Target, ribosomal RNA large subunit methyltransferase H from Bacillota: MKIRIINTEKIKDKYVKDAVQEYTKRLSAYCKIEYVETKNPAKEISDKTYVIKLNKNGEQLSSEQLAEKIEQLGVSSKSHITIFLGDDDIEADFELSISKMDIDINILLIIICEQIYRAYRIINNAPYHK

Starting binder, a 94-residue minibinder: GDAEDKALPQARELALKIIKSLIKANVGKDAKPITGSARAERKGDEIVATATATVKDGKKTTTVRMTMTYPKDPDSDDYFFIIFDISITRSDSS

Predicted structure:
């Protein structure tokens, strides 16, 4: 399983940088995790990836449902996932809502990193998720 | 302990930064002032930080509340504020 997180904004706050680095370090035990900042996301998204776009008007999932989705993609031939954060008109296979509230992109980034980590803890029956 | 003594102020400051960013994203850019508070305390093997931010725009008041729980990191002997569970609630009143 490979997961690439694409952000169209540059992280400027140290606490966000630290969080992304720590989650990607821990996630490396479960998957090939990559974080990319770009102003041209279309060039960074391959034709053979399953694209999940964060959109407040998308579908909300429980942590258990997100874990099941990631696991099912891994069992299928869709072993490359792209998580896209940005306003760009990118075609996505699934649009995920973290909240119906507007959430700053830097905070969305922390939340999605934590939710992916939580998903792998659930998949592996590891202590973390209640 | 020494790690916990440093961790509580850091958890409070992070919660305050996040709640101010959240309320700013949920109101018009002309809606000011934004007031906020946060606190952090140890509850067993966890640190719980709570924050509230409020903005008034004439007759309308928007309040965002947030709780962040920093569980003991199973891969470390210390708390890390990078791993947390987050819950966010919004209320509006006029």

The site on the target combines helices and loops. One helical stretch presents Y15, A19, E22, Y23, K25 and R26. Another presents nonpolar I107, I110 and I111, followed by E114, Y117, R118 and R121. Loops contribute D13, the run from M101 to D104, and P127 and Y128.

All structures and binding outcomes here come from computation, and none is an experimental observation. Each variant changes the binder and is ranked by predicted binding against the reference, the best design so far.

## Variant 1: F84→L

F84, on the binder's fourth strand, only grazes the target's E114, R118 and Y128. What does F84→L do?

Prediction: The ranking is about the same, and the starting design remains the reference. L84 rests against Y128 and forms a backbone hydrogen bond with R118, with no net gain. An aromatic ring seems unnecessary here.

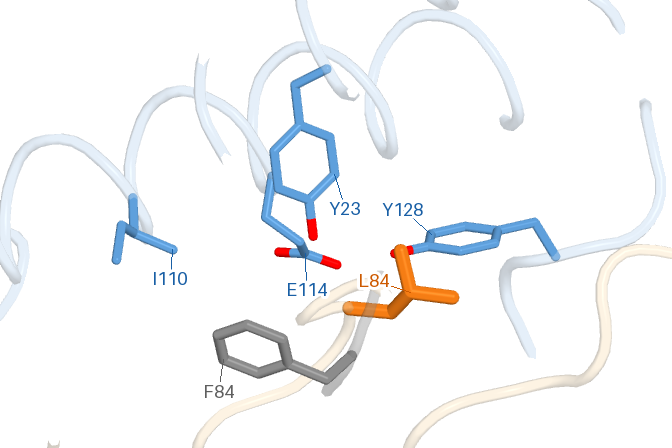
F84→L near target Y23, I110, E114 and Y128, with the old side chain gray, the new one orange and target residues blue. These views use one predicted model apiece and draw its polar contacts as dashes; only those that persist from model to model count as bonds in the text.

## Variant 2: S76→Y

The binder's S76 lies in a loop and has no lasting contact with the target. How does S76→Y fare?

Prediction: It ranks higher and becomes the reference. Y76 lies against the target's R26, plausibly because a broad ring can reach and cover an arginine where serine cannot. Nearby, binder P71 meets target Y128 and binder D73 gains a hydrogen bond to Y117, although binder L22 loses touch with I107.

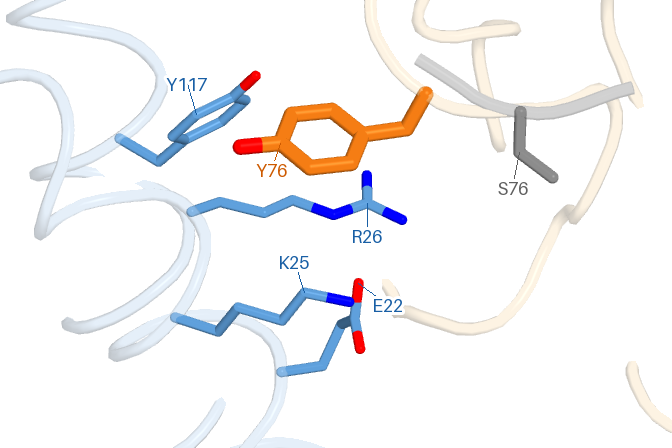
S76→Y with target E22, K25, R26 and Y117.

## Variant 3: D73→E + Y76→I

Binder D73 forms salt bridges with the target's R26 and R121, hydrogen-bonds to Y117, and sits against Y117 and Y128. In the same loop, Y76 covers R26. What follows from D73→E + Y76→I?

Prediction: This variant ranks lower. Neither new residue holds a steady contact. Glutamate keeps the charge but may be too long for the arrangement, and isoleucine lacks a flat face for arginine. Either change could be responsible.

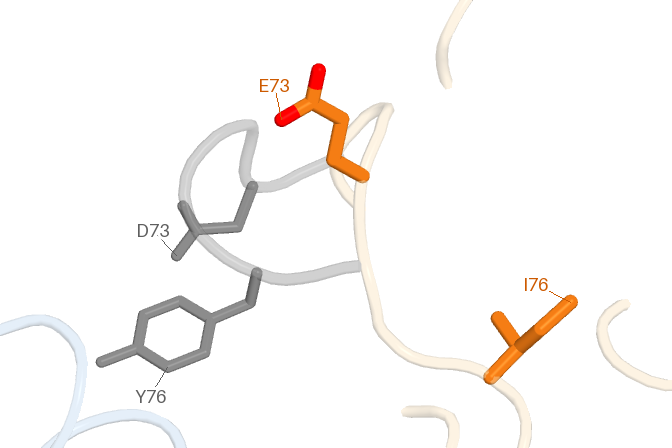
D73→E + Y76→I, with the old binder laid onto the new pose and no target residue near enough to draw.

## Variant 4: F81→N + F84→N

The binder's loop residue F81 brushes target D18, while F84 brushes Y23, E114 and Y128. How does the binder respond to F81→N + F84→N?

Prediction: It ranks lower. N81 makes a backbone hydrogen bond with Y23, and N84 has no stable contact. Removing two rings may cost nonpolar packing, though their light contacts explain little.

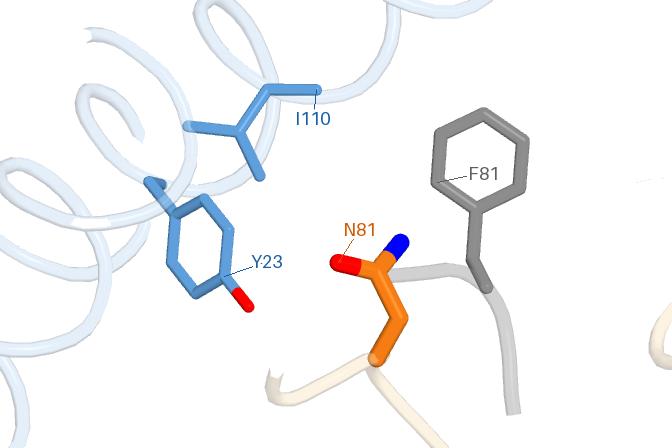
F81→N beside target Y23 and I110, with the old binder laid onto the new pose.

## Variant 5: P74→L + R90→K

Binder P74, in a loop, rests on the target's P127, and R90, on the fourth strand, rests on M101. What is the effect of P74→L + R90→K?

Prediction: The pair ranks lower. L74 still meets P127, but both K90 and binder V64 lose M101. Thinner coverage of the methionine could be the cause, as could a loop loosened by losing proline.

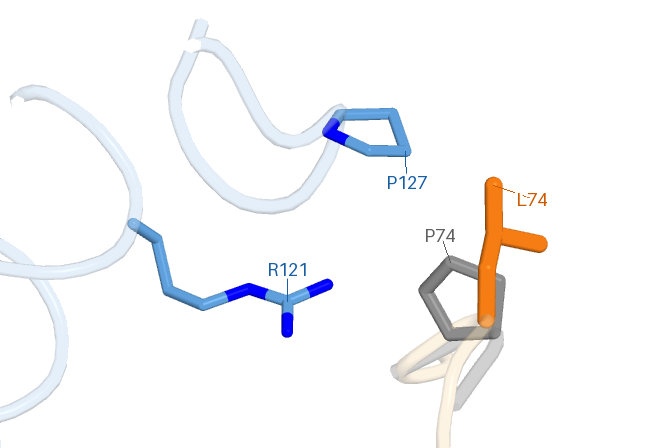
P74→L with target R121 and P127.

## Variant 6: Y79→V + I82→F

The binder's loop residue Y79 makes no consistent contact, while I82, on the fourth strand, lies against target A19 and E22. Where does Y79→V + I82→F rank?

Prediction: It is about level with the reference and is not kept. V79 also stays clear of the target. F82 reaches Y15 and makes a backbone hydrogen bond with Y23, apparently trading one set of contacts for a comparable one.

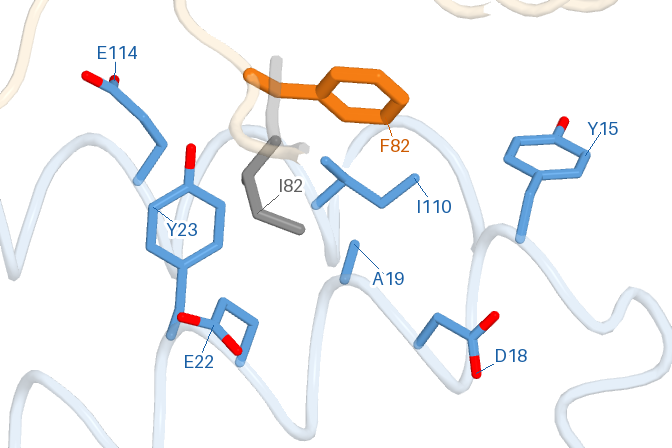
I82→F among target Y15, D18, A19, E22, Y23, I110 and E114.

## Variant 7: K17→E

K17, on the binder's first helix, leans on the target's Y15. What happens when K17→E reverses its charge?

Prediction: The design ranks lower. E17 still touches Y15, while binder I83 gains E114 and binder V64 loses M101. A positive side chain may suit the face of the tyrosine ring better, but the contacts do not settle this.

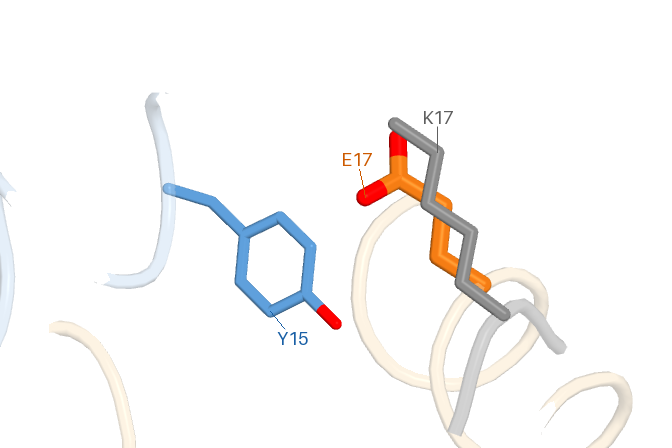
K17→E beside target Y15.

## Variant 8: N26→E

N26, also on the binder's first helix, sits against target M101 and D102 and hydrogen-bonds to the D102 backbone. How does N26→E compare?

Prediction: It ranks lower, and E26 keeps none of those contacts. Asparagine's amide can donate a hydrogen bond, whereas a charged glutamate side chain cannot. The acidic D102 probably repels it as well.

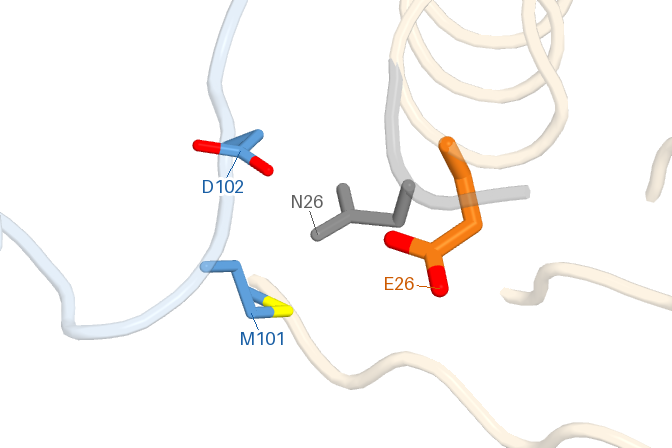
N26→E with target M101 and D102.

## Variant 9: D45→Y + F81→K

Of these binder loop residues, D45 has no regular contact and F81 just reaches target D18. What comes of D45→Y + F81→K?

Prediction: The result ranks lower. Y45 finds no partner. K81 lies against the target's E22 but also comes close to K25, so repulsion between the lysines may contribute.

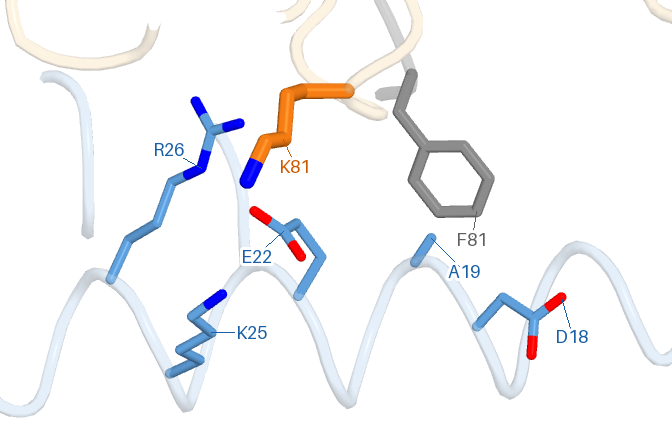
F81→K near target D18, A19, E22, K25 and R26.

## Variant 10: F80→I + F84→D

The binder's loop residue F80 has no steady hold on the target, and F84 only skims Y23, E114 and Y128. How does F80→I + F84→D turn out?

Prediction: It ranks far higher and becomes the reference, with Y76, I80 and D84 carried forward. I80 nestles against the target's A19, E22, Y23 and R26, while D84 makes no lasting contact.

The surrounding loop changes its contacts too. Binder F81 settles on A19, and D78 gains a backbone hydrogen bond with R26, though it approaches the like-charged E22. Binder P71 leaves Y128. The loop seems to fit the target helix more closely, but either change, or both, could bring that about.

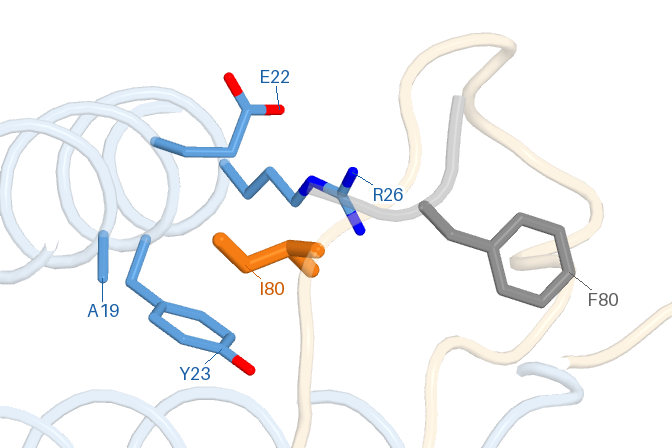
F80→I with target A19, E22, Y23 and R26, the old binder laid onto the new pose.

## Variant 11: D73→Q + I82→Y

Binder D73 pairs with the target's R26 and R121 and hydrogen-bonds to Y117. I82 now lies against E114 and Y128. What does D73→Q + I82→Y do?

Prediction: This pair ranks far lower. Q73 has no steady contact, Y82 keeps only E114, and binder D75 loses its salt bridge to R121. The lost charge pairing is a likely cause, though this variant cannot separate the two changes.

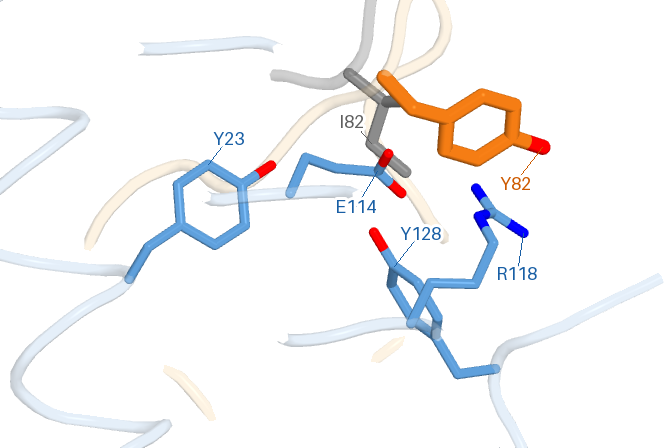
I82→Y with target Y23, E114, R118 and Y128.

## Variant 12: D73→Q

In the reference, binder D73 links the target's R26, Y117 and R121. What is the effect of D73→Q alone?

Prediction: It ranks far lower, and the binder cannot be placed with confidence, so its contacts are uncertain. Neutral glutamine cannot form salt bridges, which suggests that the aspartate anchors this loop. This change could by itself account for the previous result.

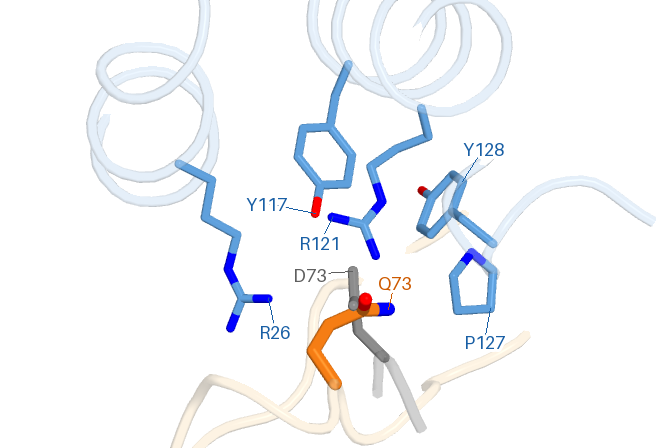
D73→Q with target R26, Y117, R121, P127 and Y128.

## Variant 13: Y76→F + S87→D

Binder Y76 covers target R26, and S87, on the fourth strand, makes glancing contact with M101. How does Y76→F + S87→D rank?

Prediction: It ranks far lower. F76 still covers R26, but D87 and binder V64 both lose M101. An acid may be unwelcome beside this nonpolar contact, or the tyrosine hydroxyl may matter. The contacts do not explain the size of the drop.

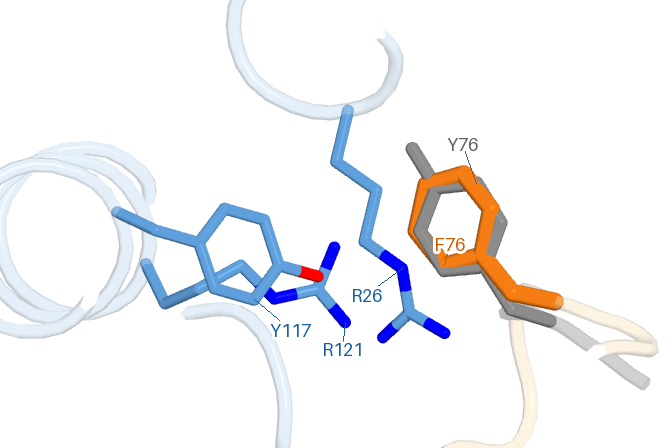
Y76→F with target R26, Y117 and R121.

## Variant 14: S21→K

S21, on the binder's first helix, lightly touches the target's D104 and I107. What does S21→K bring?

Prediction: The rank hardly moves, and the reference stands. K21 forms a salt bridge with target D13 and lies along I107. The cost of restraining a flexible lysine and drawing it from water may cancel the benefit.

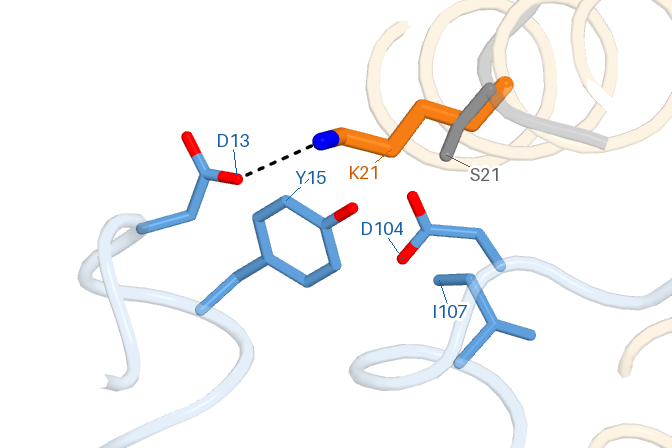
S21→K with target D13, Y15, D104 and I107.

## Variant 15: P71→F + D73→Q

The binder's loop residue P71 now has no steady contact, while D73 engages target R26, Y117 and R121. What happens with P71→F + D73→Q?

Prediction: The variant ranks far lower. F71 and Q73 both settle on the target's Y128, while binder I82 loses Y128 and V64 loses M101. The added packing apparently cannot replace the aspartate's salt bridges and hydrogen bond.

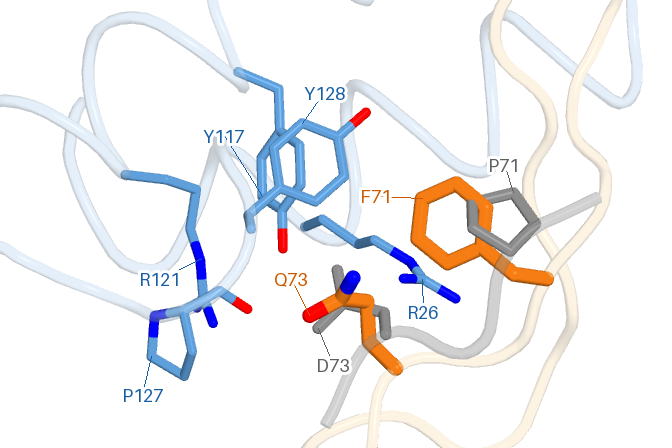
P71→F + D73→Q with target R26, Y117, R121, P127 and Y128.

## Variant 16: L14→T

L14, on the binder's first helix, rests against target Y15. How does L14→T fare?

Prediction: It ranks about the same and is not carried forward. T14 keeps the contact with Y15, so a smaller, partly polar side chain seems sufficient here.

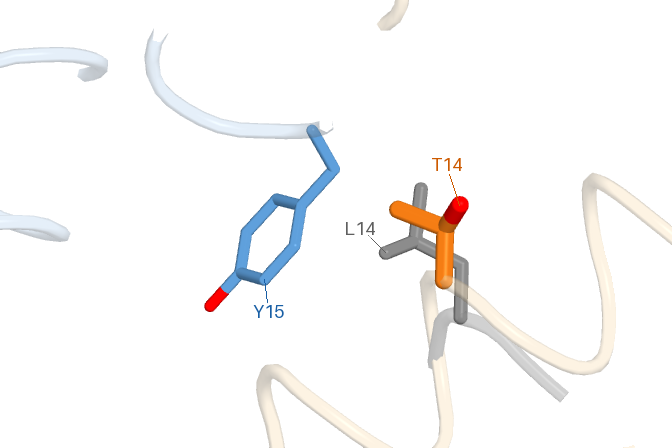
L14→T beside target Y15.

## Variant 17: A25→G

A25, farther along that binder helix, sits against the target's D102. What follows when A25→G removes its methyl group?

Prediction: The design ranks far lower. G25 scarcely reaches D102. Glycine also tends to destabilize helices, so it may both leave a gap and unsettle the neighboring N26.

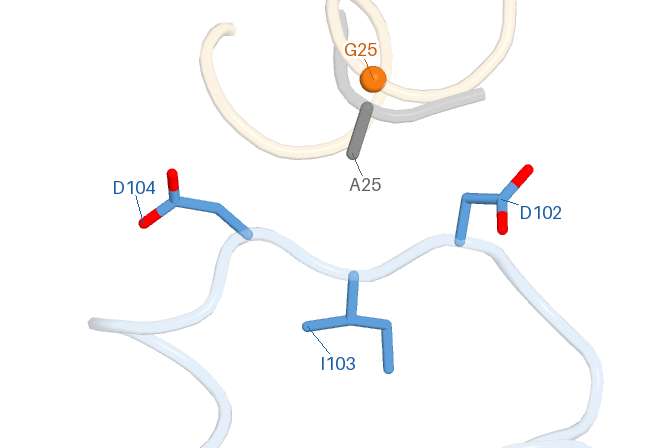
A25→G with target D102, I103 and D104.

## Variant 18: I18→A + F81→H

I18, on the binder's first helix, contacts target Y15 and I107. Binder F81 lies against A19 and I110 and makes a backbone hydrogen bond with Y23. Where does I18→A + F81→H land?

Prediction: It ranks far lower. A18 only grazes I107, H81 moves to R26, and binder V64 loses M101. Both changes give up nonpolar packing, which probably explains the fall, though their shares are unknown.

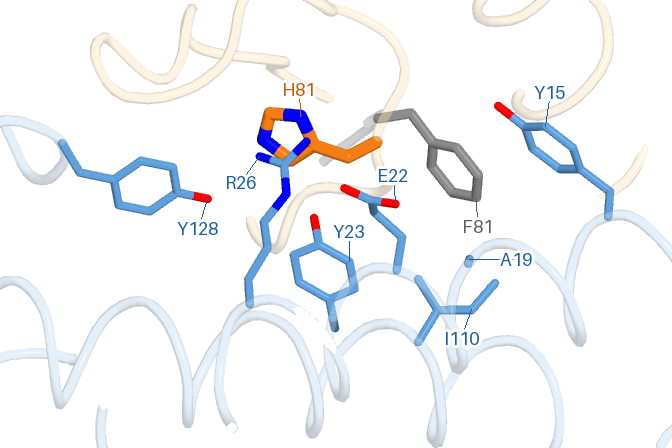
F81→H among target Y15, A19, E22, Y23, R26, I110 and Y128.

## The final design

The best design is variant 10, which carries S76→Y + F80→I + F84→D. It ranks far higher than the start in predicted binding, and its interface is modelled with confidence.

Final sequence: GDAEDKALPQARELALKIIKSLIKANVGKDAKPITGSARAERKGDEIVATATATVKDGKKTTTVRMTMTYPKDPDYDDYIFIIDDISITRSDSS

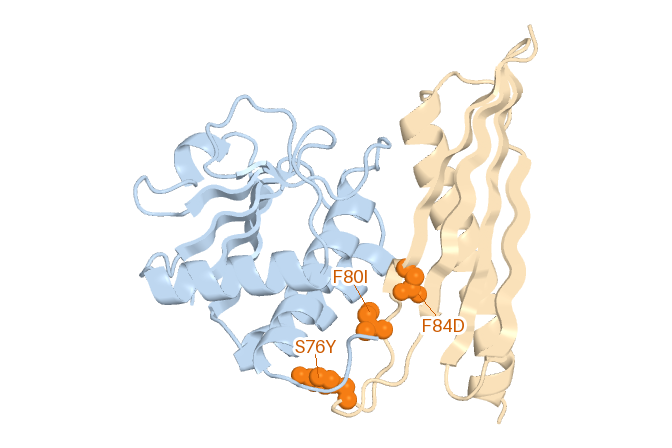
The final complex, with the target pale blue, the binder pale orange and side chains that differ from the start as orange spheres.

## What this target wants

The predictions favor a short acid at binder position 73, between the target's R26 and R121 and within hydrogen-bonding reach of Y117. Binder D75 adds a salt bridge to R121, and tyrosine at 76 suits R26. The favored loop also has nonpolar I80 and F81 against the target helix around A19 and Y23, although neither is tested alone.

On the binder's first helix, the predictions favor lysine over glutamate at 17 beside target Y15, and alanine at 25 and asparagine at 26 against D102. Nonpolar binder residues complete the modelled interface: I18 and L22 on I107, I83 on I111, and V64, I86 and I88 on M101. Positions 14, 21 and 84 appear more tolerant.

The predictions argue against neutralizing position 73, placing glycine at 25 or putting an acid at 17 or 26. Paired changes also suggest avoiding polar residues at 81 and thinner packing on I107 or M101. An extra contact does not by itself improve predicted binding, as the salt bridge from binder K21 shows.